Client: The target is an Actinomycetota metal-sensing transcriptional repressor, and the binder is an antibody Fv. How does the starting design sit?

Target: MKGKTAVAKNSHALEDQEQLDAVIKRMKRAQGQVAAVVRMLEEGRSCEEVVHQMAAVGKAVNTAAFTLISASLKECLIEDGRDLDQTTEKLQKLFLSLA

Starting design: VH: EVQLVESGGGLVQPGGSLRLSCAASGYTFTDYFINWVRQAPGKGLEWVGRIFPEEDDIQYSGKFKGRFTISADTSKNTAYLQMNSLRAEDTAVYYCARADDDFESGLDVWGQGTLVTVSS VL: DIQMTQSPSSLSASVGDRVTITCRSSQSINDDDPYNSLEWYQQKPGKAPKLLIYKASSLQSGVPSRFSGSGSGTDFTLTISSLQPEDFATYYCFQSDELTATFGQGTKVEIK

Predicted starting complex, target first:
């Protein structure tokens, strides 16, 4: 652990139930899309079709992650009494991890 | 008010091409599928395909054997149906209709349709 | 692809009658899959279709309560409990999954 509490702003679960439900719904949709990719592979669909569907899955997961990160940032800013520069740095790192 | 408006229909010769547009308004375009559904004169409804624009997630009915291409332009809130190698049996009214991304509401809003006539 | 067998293809009934339309699918519905849906549509001459029932049995907002859907697995039913003059129309079932979707052939309901 980092030793100080300065970077613990993302340690809690998202409290905004409407945003959490949206992320869950997007992830359930992505789960179905993965099942579709498996069916396409088993059916012998073309590489182009399969890769296109895989790309759609990736976009769905990234959208869910961006939604989660954005909602978490909003909650951290509302609770602000901590270091805004460190919160911003952590969020930037999370966005970059989604590449 | 939520609206879908199809355009681009008309008379075309066999073997020709035509691009239909479905302009959406009154809702967040990227949260919904757009489906294309057609109906030949005096016949039933036939599903053509769908797109989820935010993800470019597209499925087609196998009946068209790659002759039709669905796309969307999220900056214009518009979906497209590109139809190539048209045949007389493609004569129909073409509808667009939206569905929620979790299918909780079905095809809840439909356009008025645009007529495509393929004749010699 | 999904095959949908809808019956009857047409029927004639009087105002006030109970009307039942059935739809049989080649593919079972998985309720936990958001792509897997069974829906009922009404279409009047010269008009776009109108959603009546989604998720097999859920009534769309604004649709009269005389319409109901039931069934599971591969067999589904649309019921009109007391037919009204405005119910003259063609009715379609519709099933989708992750890769495809299909309408039934339609049932034309005529009122005497």
């Amino acid at each position: 652990m980092k030793g100080k509490t300065a970077v613990a702003k993302n340690s809690h679960a998202l409290e905004d139930q409407e945003q959490l439900d949206a992320v869950i719904k997007r992830m359930k949709r992505a789960q179905g899309q993965v099942a579709a990719v498996v069916r396409m592979l088993e059916e012998g669909r073309s590489c182009e079709e399969v890769v296109h569907q895989m790309a759609a899955v990736g976009k769905a997961v990234n959208t869910a992650a961006f939604t989660l990160i954005s909602a978490s940032l909003k909650e951290c800013l509302i609770e602000d009494g901590r270091d805004l520069d460190q919160t911003t740095e952590k969020l930037q790192k999370l966005f970059l991890s989604l590449a | 008010e939520v609206q879908l408006v199809e355009s681009g229909g008309g008379l075309v010769q066999p073997g020709g091409s035509l691009r239909l547009s479905c302009a959406a308004s009154g809702y967040t375009f990227t949260d919904y599928f757009i489906n294309w559904v057609r109906q030949a004169p005096g016949k039933g409804l036939e599903w053509v395909g769908r797109i989820f624009p935010e993800e470019d997630d597209i499925q087609y009915s196998g009946k068209f054997k790659g002759r039709f291409t669905i796309s969307a332009d999220t900056s214009k809130n518009t979906a497209y149906l590109q139809m190539n190698s048209l045949r007389a049996e493609d004569t129909a009214v073409y509808y667009c209709a939206r569905a929620d991304d979790d299918f909780e509401s079905g095809l809840d809003v439909w356009g008025q349709g645009t007529l495509v006539t393929v004749s010699s | 692809d999904i095959q949908m067998t809808q019956s009857p293809s047409s029927l004639s009934a009087s105002v006030g009658d109970r009307v039942t339309i059935t739809c049989r699918s080649s593919q079972s519905i998985n309720d936990d899959d958001p792509y897997n849906s069974l829906e009922w549509y009404q279409q009047k001459p010269g008009k776009a279709p109108k959603l009546l029932i989604y998720k097999a049995s859920s009534l769309q907002s604004g649709v009269p309560s005389r319409f109901s859907g039931s069934g599971s697995g591969t067999d589904f039913t649309l019921t009109i409990s007391s037919l009204q003059p405005e119910d003259f129309a063609t009715y379609y079932c519709f099933q989708s999954d992750e890769l495809t979707a299909t309408f039934g052939q339609g049932t034309k309901v005529e009122i005497k």

Consultant: The structures and binding effects here are all computed, not measured. H: and L: mark the antibody's heavy and light chains, each numbered sequentially, and residues without a prefix are the target's.

The Fv lies against a largely helical surface rich in basic residues. H:D100 and H:D102 form salt bridges with K25, H:D31 and H:E54 with R26, H:E55 and H:D57 with R29, and L:D97 and L:E98 with R39. H:F33, H:F52 and L:Y35 gather around R29, while L:L99 rests against R39 and M40.

Client: What does the first trial, H:E54D, do?

Consultant: It ranks about level with the start, which remains the parent sequence. The shorter acid in CDR-H2 still pairs with R26. That arginine also gains H:E55 as a partner and loses H:D31, so the charge pairing seems simply to rearrange.

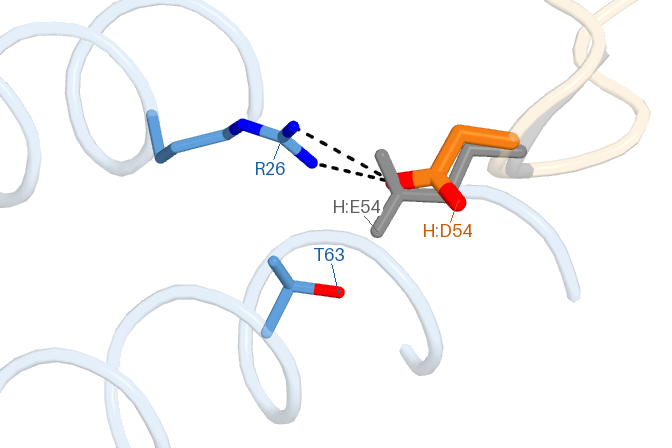
H:E54D near R26 and T63, with the old side chain gray, the new one orange and target residues blue. Only one of the repeated predictions is pictured each time, with dashes for its possible hydrogen bonds; the text counts only contacts that most of the models share.

Client: And H:E55F+H:D101S+L:E98V?

Consultant: Computed binding goes down, and the mutations are dropped. In the parent sequence, H:E55 pairs with R29 and hydrogen-bonds to Q33, H:D101 lies against R29, and L:E98 pairs with R39. The variant has no reliable pose to compare. Removing acids opposite a basic surface is a plausible cause, but the mutations cannot be separated.

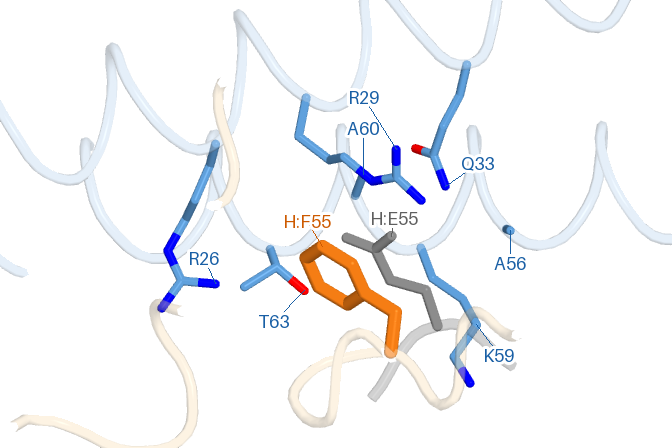
H:E55F, shown with R26, R29, Q33, K59 and A60.

Client: What about H:E54G+H:E55F?

Consultant: That pair ranks far worse and is discarded. Neither glycine nor phenylalanine can make the salt bridges these CDR-H2 glutamates offer R26 and R29, and glycine may also loosen the loop. This is inference, because the model cannot place the variant with confidence.

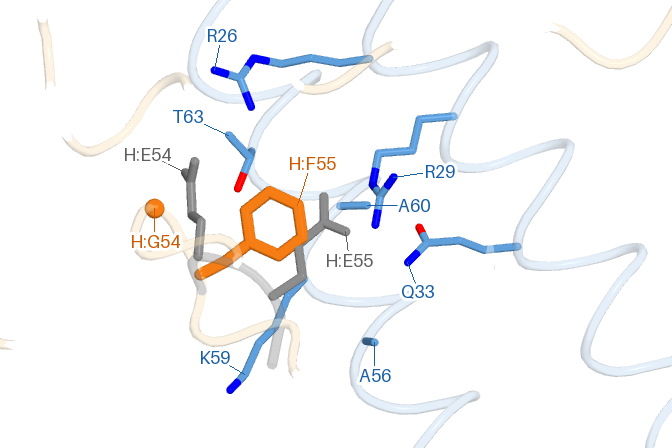
H:E54G+H:E55F, shown with R26, R29, Q33 and K59.

Client: How does H:D101S fare alone?

Consultant: Predicted binding is essentially unchanged, so the parent sequence stands. The CDR-H3 aspartate lies against R29, whereas serine only grazes K25 and R29, and neighboring H:D102 loses its bridge to K25. These contacts look dispensable, which suggests that H:D101S alone does not account for the second trial.

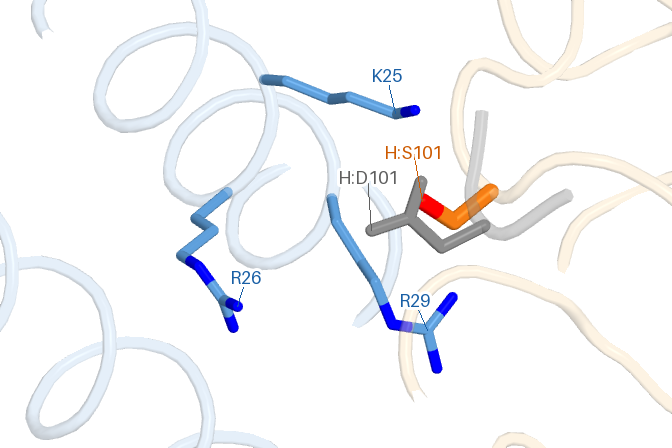
H:D101S beside K25, R26 and R29.

Client: What happens with H:E55V+H:D56L+L:L99I?

Consultant: The combination is predicted to weaken binding and is set aside. It removes the acid that engages R29 and Q33, makes hydrophobic a residue that skims H52, A56 and K59, and reshapes the leucine against R39 and M40. The new pose is too uncertain to read. Losing the charge at H:55 is a recurring suspect, though never an isolated one.

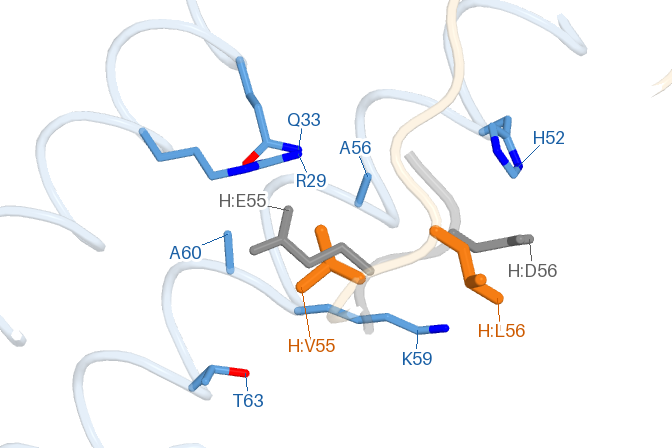
H:E55V+H:D56L, shown with R29, Q33, H52, A56 and K59.

Client: And L:Y35R, in CDR-L1?

Consultant: The ranking hardly moves, and the tyrosine stays. It hydrogen-bonds to R29 and lies along R29, G32 and Q33, while arginine keeps only the contact with G32. The contacts do not explain why that loss costs so little.

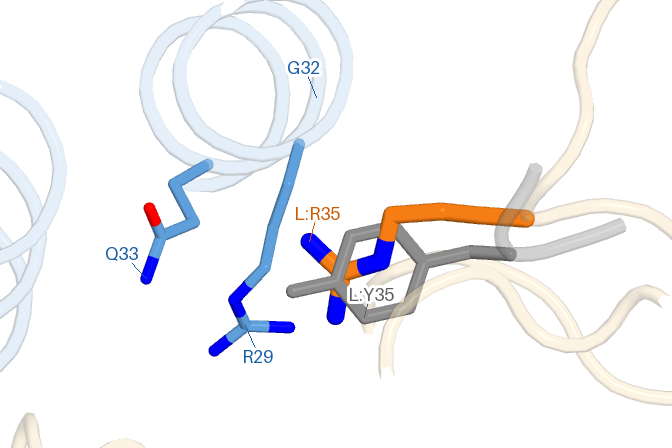
L:Y35R beside R29, G32 and Q33.

Client: What comes of H:D57W+L:D32K+L:E98M?

Consultant: Computed binding goes up, and this becomes the parent sequence. H:D57 gives up its bridge to R29 and its hydrogen bonds to Q33 and Q53, and the tryptophan spreads across Q33, A36, V37, Q53 and A56. L:M98 trades the glutamate's contacts with A36 and R39 for a place against G32 and Q33. L:32 has no lasting target contact either way. Elsewhere, the H:I58 backbone gains a hydrogen bond to Q53 and H:D101 a bridge to R29, while L:Y35 loses its hydrogen bond to R29.

Glycine, alanine and valine leave a nonpolar patch on the helices, and covering it with large hydrophobic side chains probably outweighs the lost charge pairs. No single mutation can take the credit.

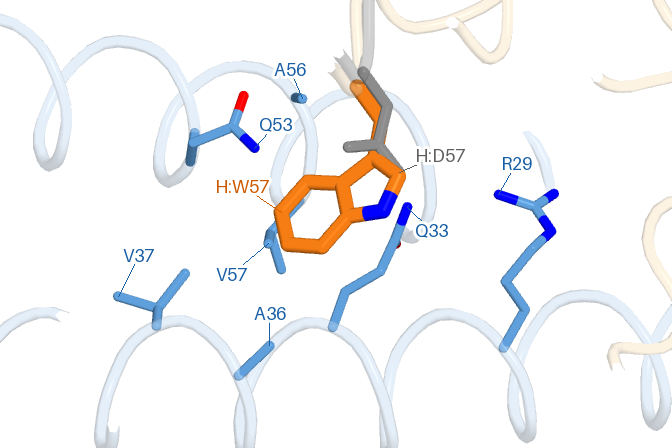
H:D57W among R29, Q33, A36, V37, Q53 and A56.

Client: On that background, what about H:D31R+H:F52Y?

Consultant: It ranks much the same, and neither mutation is kept. H:D31, in CDR-H1, only brushes R26 in this parent sequence, and arginine puts a like charge near it. Tyrosine at H:52 lies against R29 as phenylalanine does. H:D100 and H:D101 lose their bridges to K25, and H:D101 its bridge to R29. The contacts look poorer and do not account for the tie.

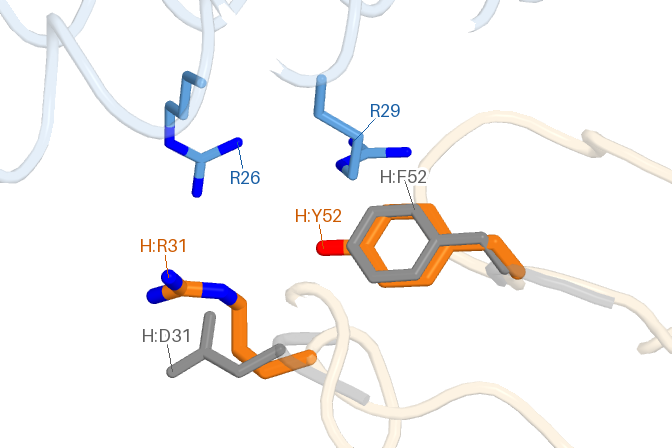
H:D31R+H:F52Y beside R26 and R29.

Client: And H:E55D+H:D101S?

Consultant: This pair is predicted to strengthen binding, and both mutations carry forward. H:D55 keeps the bridge to R29, the hydrogen bond to Q33 and the contacts with A56 and K59, but no longer reaches A60. H:S101 gives up the aspartate's bridges to K25 and R29, and H:D56 loses a packing contact with H52.

The contacts show no obvious gain. A shorter acid may hold the same partners with less flexibility to lose, but H:D101S is neutral alone only on the starting background, so its share here is unknown.

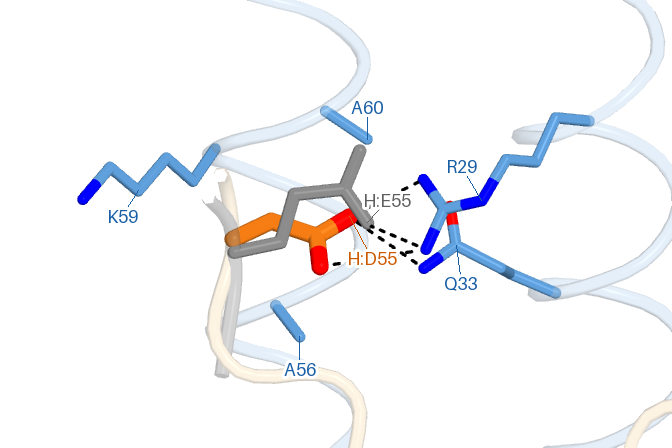
H:E55D among R29, Q33, A56, K59 and A60.

Client: What does H:D31N+H:D55N+L:Y35N do?

Consultant: Computed binding drops sharply, so the parent sequence is retained. H:N31 loses the bridge that H:D31 makes to R26 on this background. H:N55 still hydrogen-bonds to Q33 and adds a bond to the A56 backbone, but cannot pair with R29, which picks up H:E54 instead. L:N35 scarcely reaches K28 and G32 and lacks the tyrosine's bond to the R29 backbone. The bridge from H:D102 to K25 also goes.

Asparagine is close to aspartate in shape, so this again suggests that charge matters at H:55, although the other mutations may contribute.

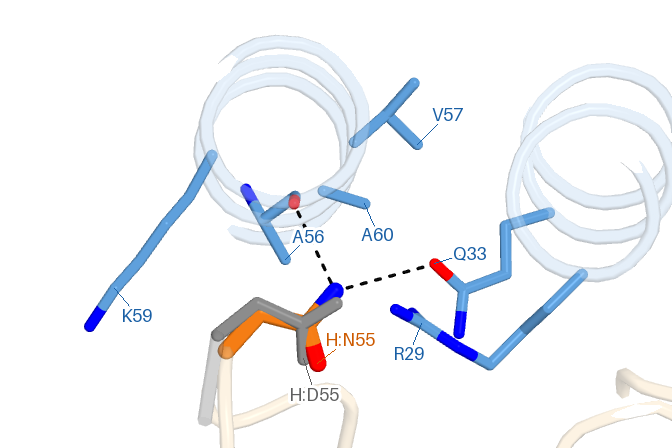
H:D55N among R29, Q33, A56 and K59.

Client: How about H:D31Q+H:F52E?

Consultant: It ranks worse and is not adopted. H:Q31 rests against K25 instead of pairing with R26, and H:D102 loses its bridge to K25. Yet H:E52 keeps contact with R29 and adds a salt bridge to it, as does H:E54, and H:D55 reaches A60. An aromatic ring may suit this arginine better than further crowding with acids, or the cost may lie at H:31.

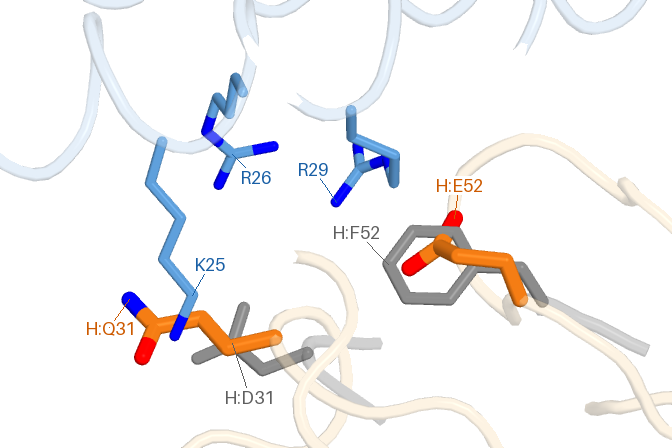
H:D31Q+H:F52E beside K25, R26 and R29.

Client: What about L:N30T?

Consultant: Predicted binding holds steady, and the parent sequence stays. Neither residue at this CDR-L1 position makes sustained contact with the target, so there is probably little to gain or lose.

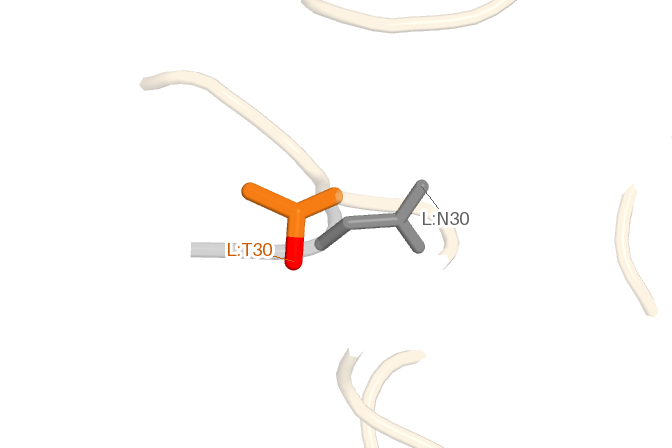
L:N30T, with no target residue close enough to draw.

Client: And L:D33Y?

Consultant: It makes no real difference to the ranking and is left out. The aspartate has no consistent target contact, and even the larger tyrosine finds none. A big side chain presumably needs a surface within reach to be useful.

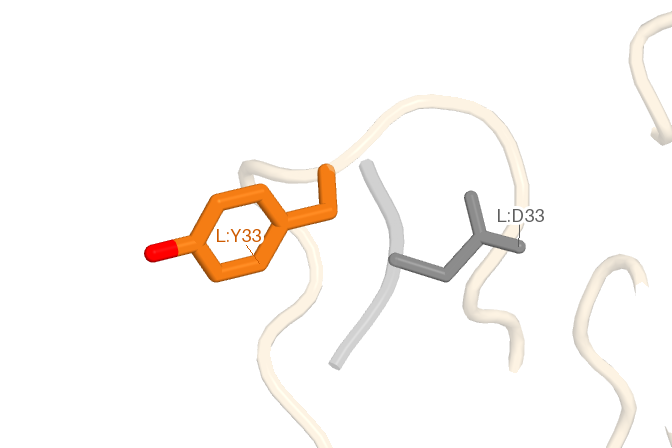
L:D33Y, with the old binder laid onto the new pose and no target residue near enough to draw.

Client: What does H:D56E do?

Consultant: Computed binding stays about where it is, so the aspartate remains. Both residues hydrogen-bond to the target's H52 through their own backbone, an interaction that a longer side chain need not disturb.

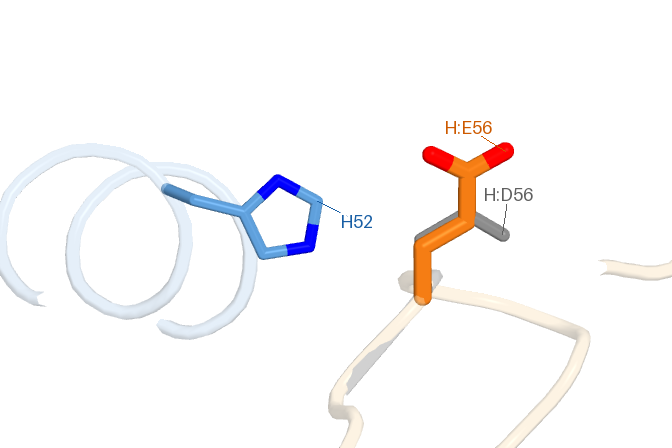
H:D56E beside the target's H52.

Client: And H:F33Y?

Consultant: This variant ranks better and becomes the parent sequence. The CDR-H1 phenylalanine makes only glancing contact with R29, whereas tyrosine hydrogen-bonds to it, and H:E54 loses a contact with T63. The mutation is alone, so the credit belongs to it. The likely reason is that the added hydroxyl gives R29 a polar partner without adding charge or sacrificing the ring.

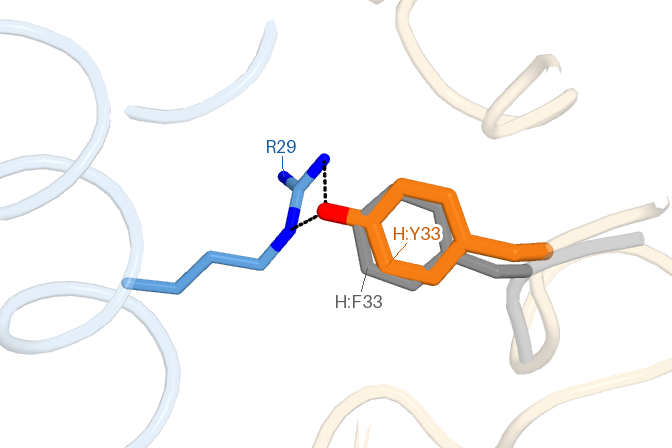
H:F33Y beside R29.

Client: How does H:D102S fare?

Consultant: The ranking is effectively unchanged, and H:D102 is kept. The aspartate lies against K25 and forms a salt bridge with it, while serine makes only faint contact. That bridge seems to add little, perhaps because water competes for the charges.

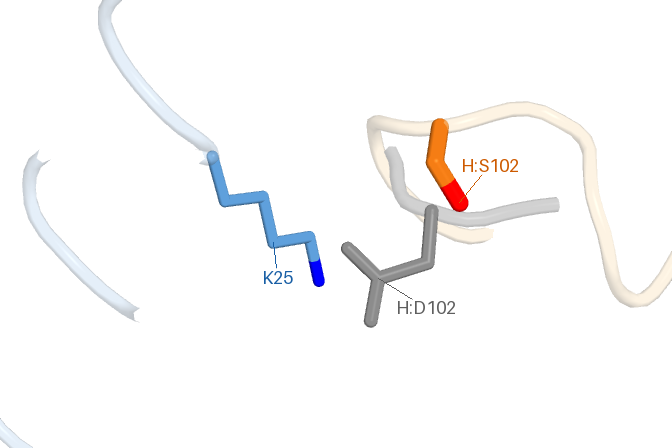
H:D102S beside K25.

Client: Which design comes out best overall?

Consultant: The one carrying H:F33Y+H:E55D+H:D57W+H:D101S+L:D32K+L:E98M. It ranks far better than the start and has a confidently predicted interface.

Final design: VH: EVQLVESGGGLVQPGGSLRLSCAASGYTFTDYYINWVRQAPGKGLEWVGRIFPEDDWIQYSGKFKGRFTISADTSKNTAYLQMNSLRAEDTAVYYCARADSDFESGLDVWGQGTLVTVSS VL: DIQMTQSPSSLSASVGDRVTITCRSSQSINDKDPYNSLEWYQQKPGKAPKLLIYKASSLQSGVPSRFSGSGSGTDFTLTISSLQPEDFATYYCFQSDMLTATFGQGTKVEIK

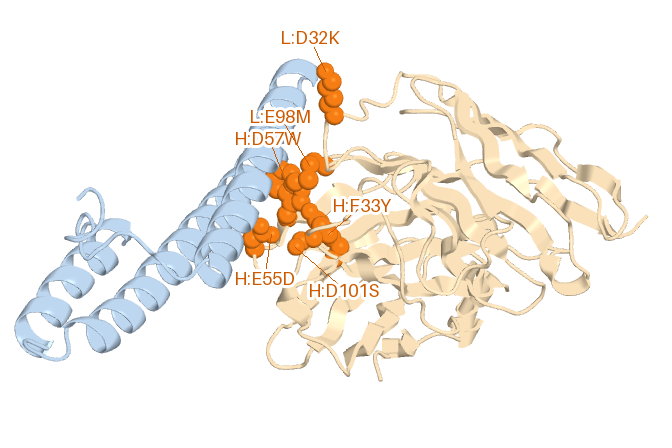
The whole final complex, with the target pale blue, the binder pale orange and side chains that differ from the start as orange spheres.

Client: So what does this target want from a binder?

Consultant: The predictions favor a mix of acidic and aromatic partners around R29: aspartate at H:55, which also bonds to Q33, tyrosine at H:33, and a ring at H:52. Beside them, they favor large hydrophobic side chains, H:W57 and L:M98, over the patch formed by G32, Q33, A36, V37 and A56, although those arrive together with L:D32K.

Around this core, the modelled interface pairs H:E54 with R26, H:D56 with K59 and L:D97 with R39. L:L99 covers A36, R39 and M40, and the backbones of H:56 and H:58 bond to H52 and Q53. Serine is tolerated at H:101 and H:102, and the mutations at L:30 and L:33 bring nothing.

The main thing to avoid is removing the acid at H:55, since every variant lacking it ranks worse, though always alongside other mutations. More salt bridges are no guarantee either: the variant that replaces the H:52 ring with an acid gains them at R29 and still ranks worse.